Researcher: The target is [ribosomal protein bS18]-alanine N-acetyltransferase from Mycoplasmatota.

Target sequence: MIRKAIPNDIVHIVNLENKVFTQTLGETFLYDEFMLNPFSHYFVIEEHNQFIGYIGFRAFDENSEMMNFAIDPEHQHQGYGSKLLLFGLEHLNSLGVKTLVLEVRKSNKNAIEFYEKFGFIQSHIRKNYYEKEDAIVYIKEV

Starting minibinder: MSDELEREIERAIRRVRRRYGADFDDDDMREVLRRFDSPRFIEFVSKNLGILVRMIRAHLARRERQ

Modeller: All structures and binding changes here come from a model's prediction of each variant's interface, not from measurement.

Researcher: What does R62E do in the binder's fourth helix?

Modeller: The starting design has no reliable placement on the target, so Arg62 has no assignable partners. The mutant ranks lower. Its placement is also uncertain, leaving the drop unexplained, and the start remains the parent.

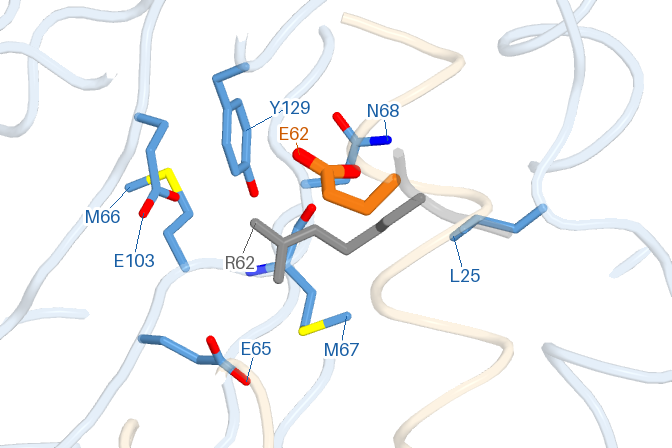
R62E near target Glu65, Met67 and Glu103, with the old side chain gray, the new one orange and target residues blue. Throughout, dashed lines are the polar contacts of just the one model drawn; the text goes by what most predictions agree on, which may be fewer bonds.

Researcher: And E31D/F44K, in the second and third helices?

Modeller: Again, the old residues' contacts are unknown. This pair is expected to be a weaker binder and is dropped. It too lacks a dependable pose, and neither replacement can be singled out.

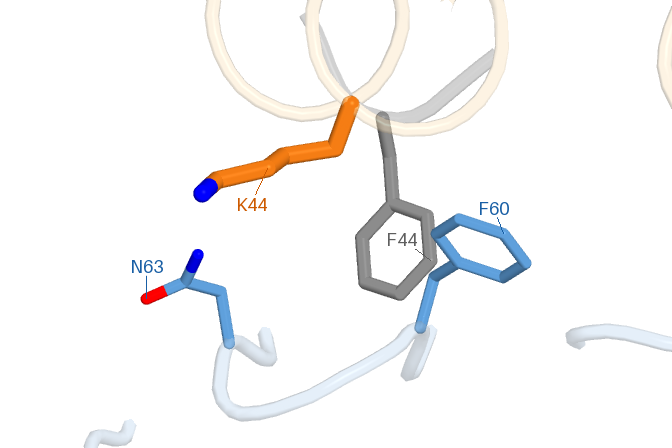
F44K near target Phe60 and Asn63, with the old binder laid onto the new pose.

Researcher: What about A58V, in the fourth helix?

Modeller: Binder Ala58 has no established contacts. The mutant ranks higher and becomes the parent. Val58 rests against target Phe29 and Glu33, suggesting that extra nonpolar bulk helps seat the binder on that target helix.

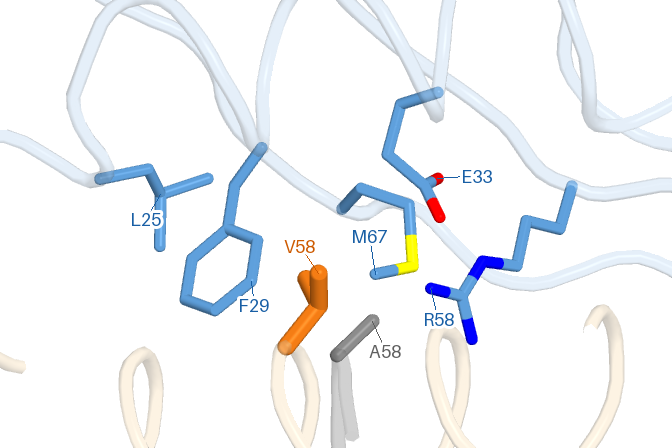
A58V beside target Leu25, Phe29 and Glu33.

Researcher: How does F44Y/E64K fare?

Modeller: Binder Phe44 lies against the target's loop residues Pro38 and Phe39, while Glu64, in the fourth helix, grazes target Gln23. A stronger binder is expected, so both replacements are kept. Tyr44 retains Phe39, and Lys64 brushes target Gln23 and Glu131. A positive charge may suit that glutamate, but the contact is faint and the two effects cannot be separated.

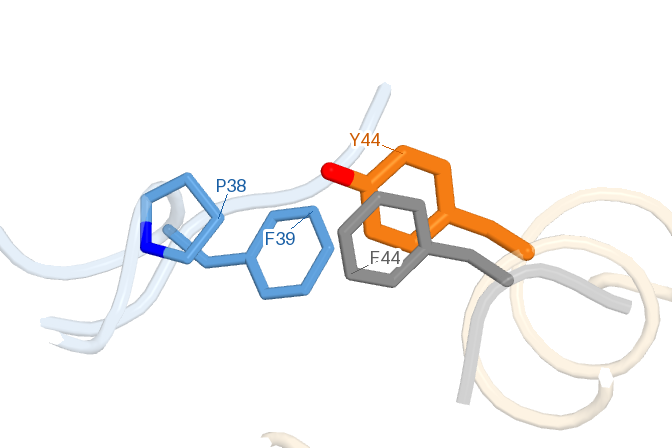
F44Y beside target Pro38 and Phe39.

Researcher: What happens with E31D alone?

Modeller: Binder Glu31 forms a salt bridge with target Arg126 but sits near the similarly charged target Glu103. The mutant ranks higher and is carried forward. The shorter Asp31 keeps the bridge without that close approach, which probably eases repulsion.

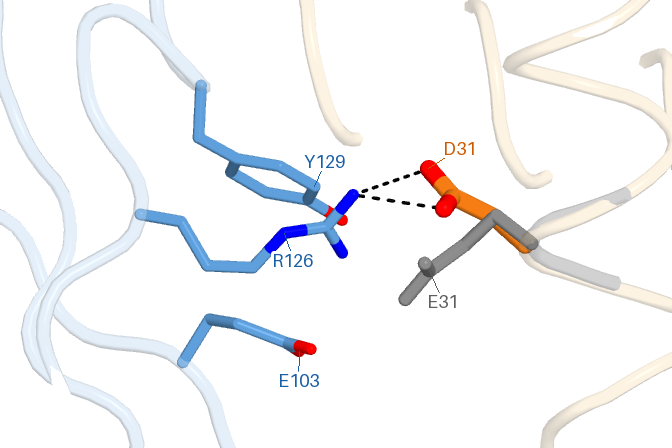
E31D with target Glu103, Arg126 and Tyr129.

Researcher: And R62A?

Modeller: In this parent, Arg62 makes salt bridges to target Glu65 and Glu103 and leans on Met67. The ranking is essentially unchanged, and the parent stays. Ala62 only skims target Leu25 and Met67. New contacts, including binder Arg65 hydrogen bonding to target Thr22, may compensate, or the bridges may contribute little.

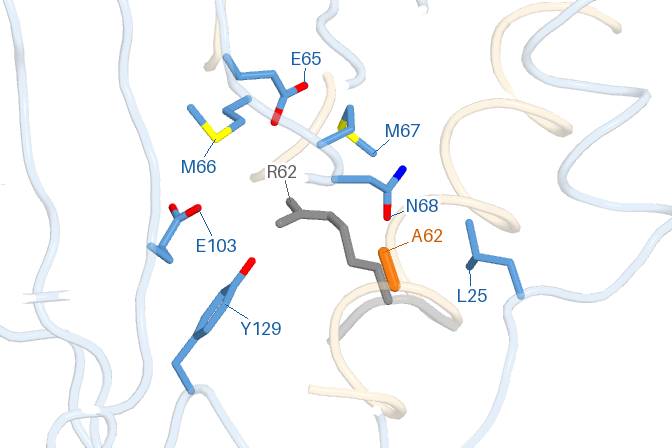
R62A with target Leu25, Glu65, Met67 and Glu103.

Researcher: What does D31Y give?

Modeller: Binder Asp31 pairs with target Arg126. With tyrosine, the design is expected to be a weaker binder, so aspartate stays. Tyr31 hydrogen bonds to target Glu103 and lies against it, Arg126 and Tyr129. Those contacts apparently do not repay the lost charge pair.

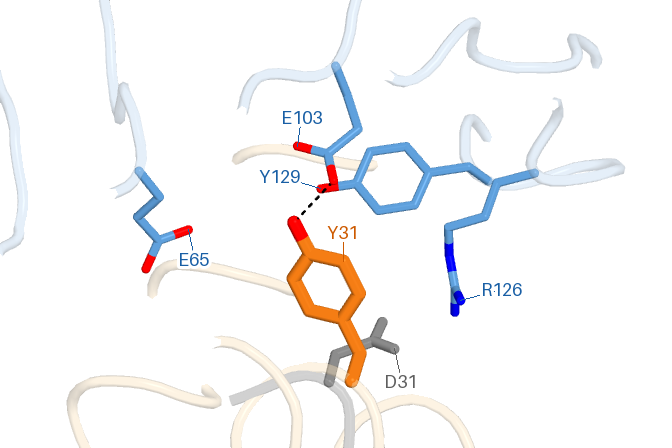
D31Y among target Glu103, Arg126 and Tyr129.

Researcher: How about I42V/V58Y?

Modeller: Binder Ile42, in the third helix, has no consistent target contact, while Val58 touches target Phe29 and Glu33. This mutant ranks higher and takes over as parent. Val42 likewise finds no lasting partner. Tyr58 fits against target Leu25, Phe29, Leu30, Glu33 and Met67 and hydrogen bonds to Tyr42 and Asn68 of the target. A ring with a polar tip plausibly suits this largely nonpolar pocket, though the pair does not isolate its effect.

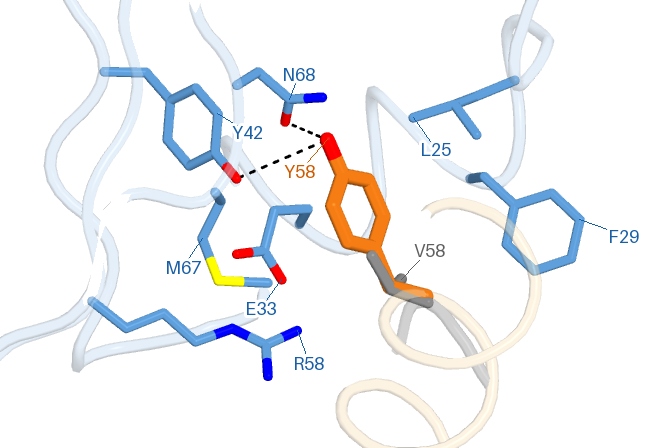
V58Y among target Leu25, Phe29, Tyr42, Met67 and Asn68.

Researcher: What about R35K, in the second helix?

Modeller: Binder Arg35 bridges to target Glu65 and Glu103, close to the positive target Arg126. The mutant ranks about level with the parent and is not adopted. Lys35 preserves the salt bridges without crowding Arg126, so either positive side chain seems to serve.

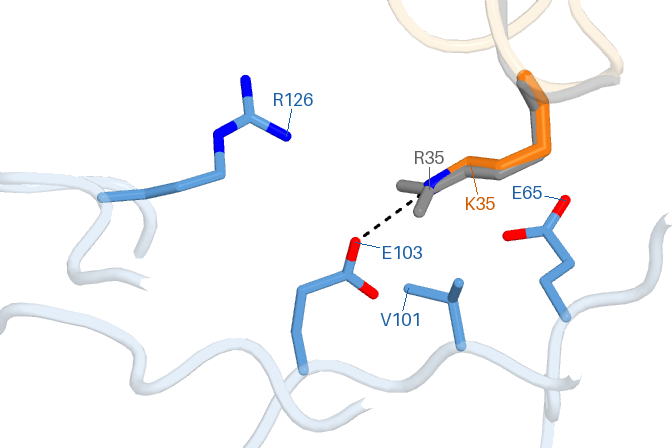
R35K with target Glu65, Glu103 and Arg126.

Researcher: And F36W/R62V?

Modeller: Phe36, in a binder loop, contacts target Arg58, Ala59, Phe60, Asn63 and Ser64, with a backbone hydrogen bond to Asn63. Binder Arg62 now rests only on target Met67. The pair ranks lower and is set aside. Trp36 adds target Glu65 but loses the hydrogen bond, Val62 shifts to target Leu25, and binder Ser38 leaves Phe60. The larger ring may disturb the loop, though valine could also contribute.

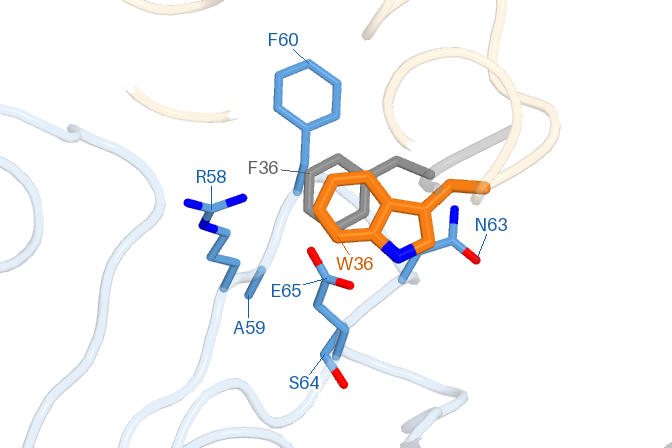
F36W against target Arg58, Phe60, Asn63 and Glu65.

Researcher: What comes of Y58A/Q66R?

Modeller: Binder Tyr58 occupies its pocket, and the terminal Gln66 hydrogen bonds through its backbone to target Arg105. A much weaker binder is expected, so the parent stands. Arg66 keeps that bond and adds target Tyr130, but Ala58 touches only target Phe29, and binder Met55 loses target Asn37 and Arg58. The emptied pocket is a likely, though not isolated, cause.

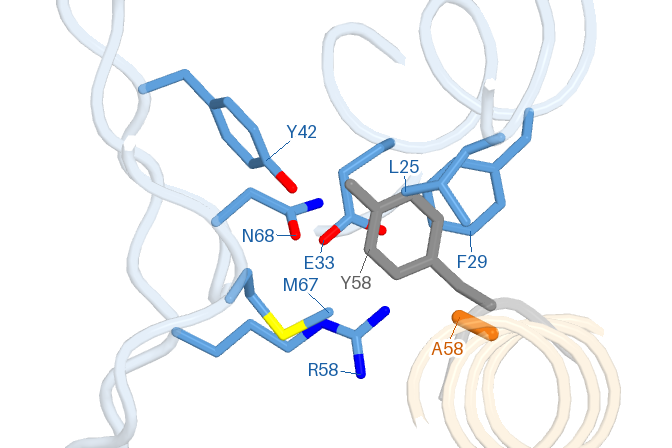
Y58A with target Phe29, Tyr42, Met67 and Asn68.

Researcher: And Y58Q by itself?

Modeller: The binder's tyrosine combines ring packing with hydrogen bonds to target Tyr42 and Asn68. Glutamine ranks far lower and is rejected. Gln58 touches target Phe29 and hydrogen bonds to its backbone, Glu33 and Arg58, but misses the tyrosine's other partners. This single replacement suggests that other polar bonds cannot substitute for filling the pocket.

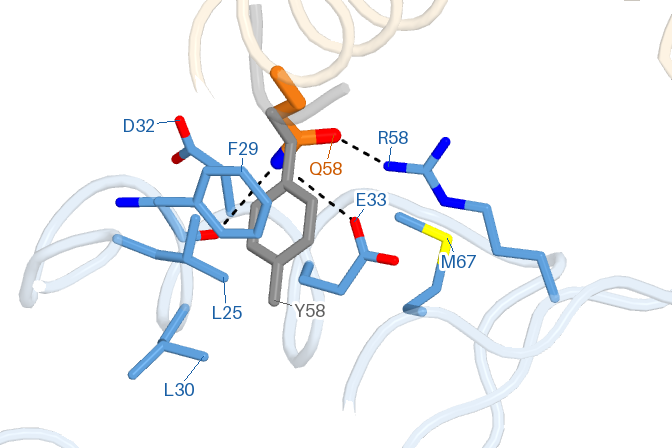
Y58Q with target Phe29, Glu33 and Arg58.

Researcher: How does R63W/Q66V compare?

Modeller: Arg63, in the binder's fourth helix, lies on target Tyr129 and Tyr130, and Gln66 bonds to target Arg105. The mutant is expected to be a far weaker binder and is discarded. Yet Trp63 keeps those tyrosines, hydrogen bonds to Tyr129 and reaches target Glu103, while Val66 retains the backbone bond. The contacts do not explain the loss.

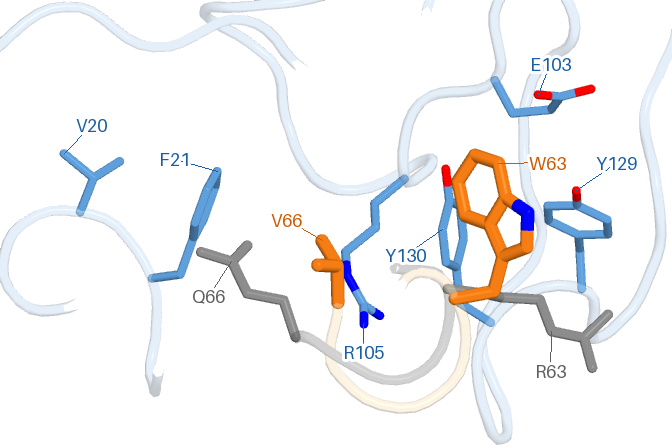
R63W/Q66V near target Glu103, Arg105, Tyr129 and Tyr130.

Researcher: What about F36M/Y58H?

Modeller: Binder Phe36 covers the patch around target Phe60, and Tyr58 reaches target Tyr42 and Asn68. Together the replacements rank much lower, and neither is kept. Met36 holds most of its patch, losing target Ala59. His58 merely touches target Leu25 and hydrogen bonds to target Arg58. Its smaller, more polar ring probably fills the pocket poorly, although methionine may share the blame.

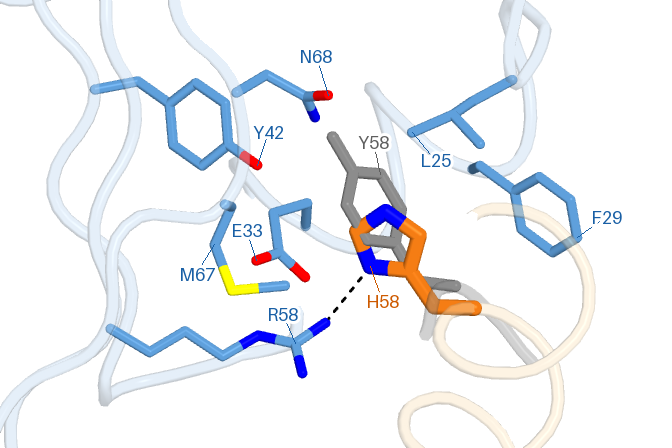
Y58H with target Leu25, Tyr42, Arg58 and Asn68.

Researcher: And I51M/R54Y, both in the fourth helix?

Modeller: Binder Ile51 meets target Pro38, and Arg54 lies along target Asp32 and Leu36. The prediction is a much weaker binder, leaving the parent in place. Met51 adds target Phe39, and Tyr54 contacts target Phe29 and Asp32 and hydrogen bonds to Glu33. However, binder Met55 loses target Asn37 and Arg58, and binder Tyr58 loses target Leu30. The new side chains may unsettle their neighbours, and losing a positive charge beside acidic residues could also cost.

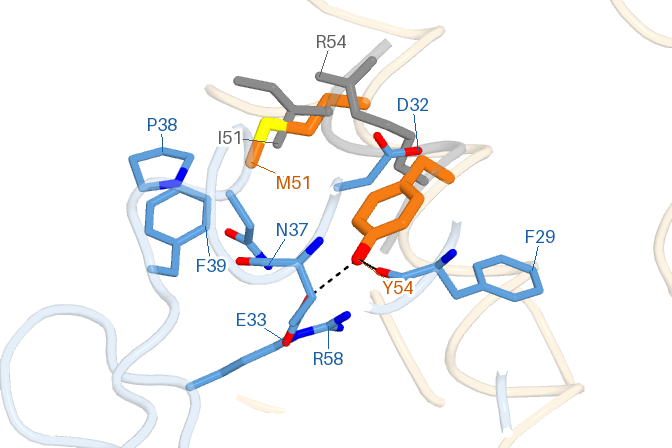
I51M/R54Y near target Phe29, Asp32, Glu33, Pro38 and Phe39.

Researcher: What does R65N/Q66I do at the binder's tail?

Modeller: Arg65 forms a salt bridge with target Glu17 and touches Phe21, Gln23 and Leu25. Binder Gln66 bonds to target Arg105. The ranking hardly moves, and the parent is retained. Asn65 trades the bridge for hydrogen bonds with target Thr22 and Thr24, while Ile66 picks up Phe21 and keeps the backbone bond. The gains and losses seem to balance.

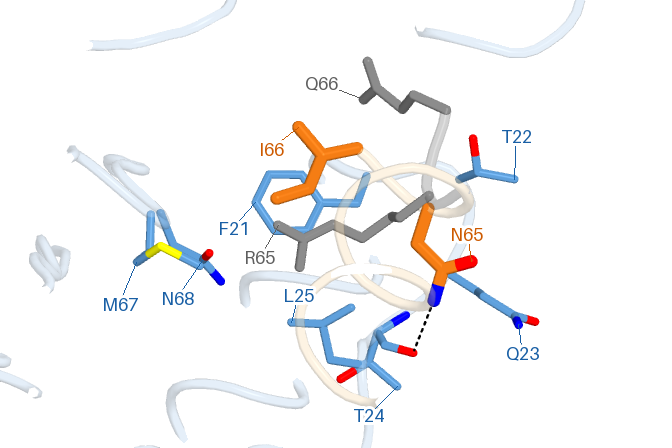
R65N/Q66I beside target Phe21, Thr22, Gln23 and Thr24.

Researcher: How about R35N/R57E?

Modeller: Binder Arg35 pairs with target Glu65 and Glu103, while Arg57, in the fourth helix, just grazes target Phe29. This mutant ranks far lower and is dropped. Asn35 hydrogen bonds to Glu65 but cannot form salt bridges, and Glu57 settles against Phe29. Since lysine is tolerated at 35, losing the charge there is a plausible cause, but the reversal at 57 may matter too.

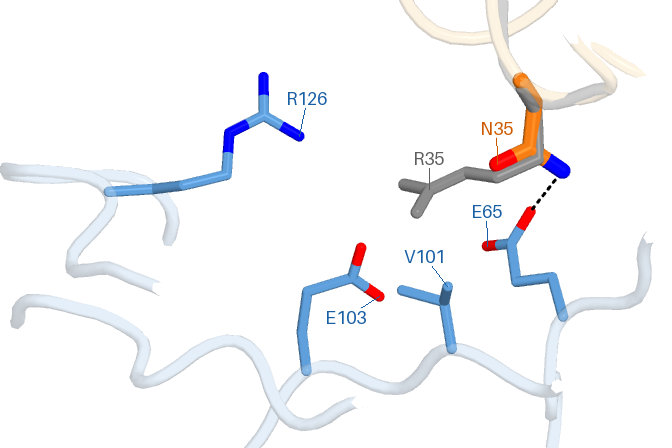
R35N with target Glu65, Glu103 and Arg126.

Researcher: And V16L/Y58A?

Modeller: Val16, in the binder's first helix, has no regular target partner, whereas Tyr58 fills the pocket. The mutant is expected to be a much weaker binder and is not kept. Leu16 gains no lasting contact, and Ala58 again retains only target Phe29. Like the other replacements of this tyrosine, that points to the vacated pocket.

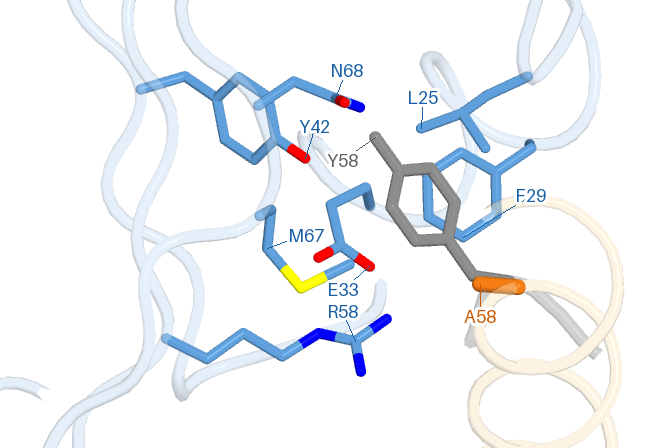
Y58A among target Leu25, Phe29, Tyr42 and Met67.

Researcher: Which design is best overall?

Modeller: The one carrying E31D/I42V/F44Y/A58Y/E64K. It ranks far higher than the start and has a confidently predicted interface.

Final sequence: MSDELEREIERAIRRVRRRYGADFDDDDMRDVLRRFDSPRFVEYVSKNLGILVRMIRYHLARRKRQ

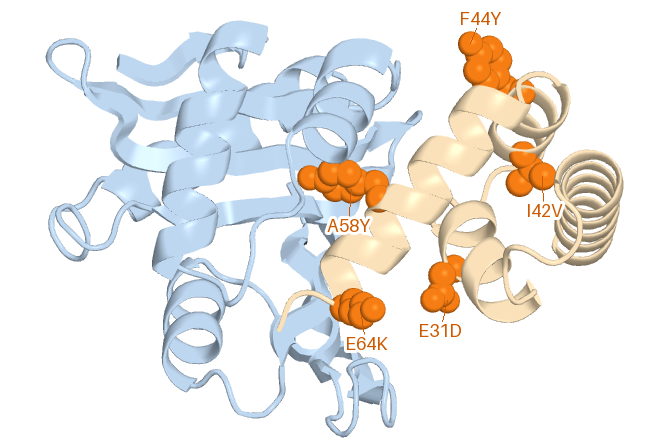
The final complex, with the target pale blue, the binder pale orange and side chains that differ from the start as orange spheres.

Researcher: So what does this target want from a binder?

Modeller: The predictions most clearly favor tyrosine at binder position 58, packed among target Leu25, Phe29, Leu30 and Met67 and hydrogen bonded to Tyr42 and Asn68. They also favor a short acidic side chain at 31 for target Arg126, and arginine or lysine at 35 for target Glu65 and Glu103.

Binder Phe36, Phe41, Tyr44, Ile51 and Met55 supply aromatic and nonpolar packing around target Pro38, Phe39 and Phe60, and binder Arg40 pairs with target Asp61. Keeping binder Phe36, Ile51, Arg54 and Arg63 looks preferable, though that evidence comes from paired replacements. Position 62 and the tail appear more tolerant.

The predictions argue against shrinking binder Tyr58, removing the charge at 31 or probably 35, and adding bulky rings merely to gain contacts.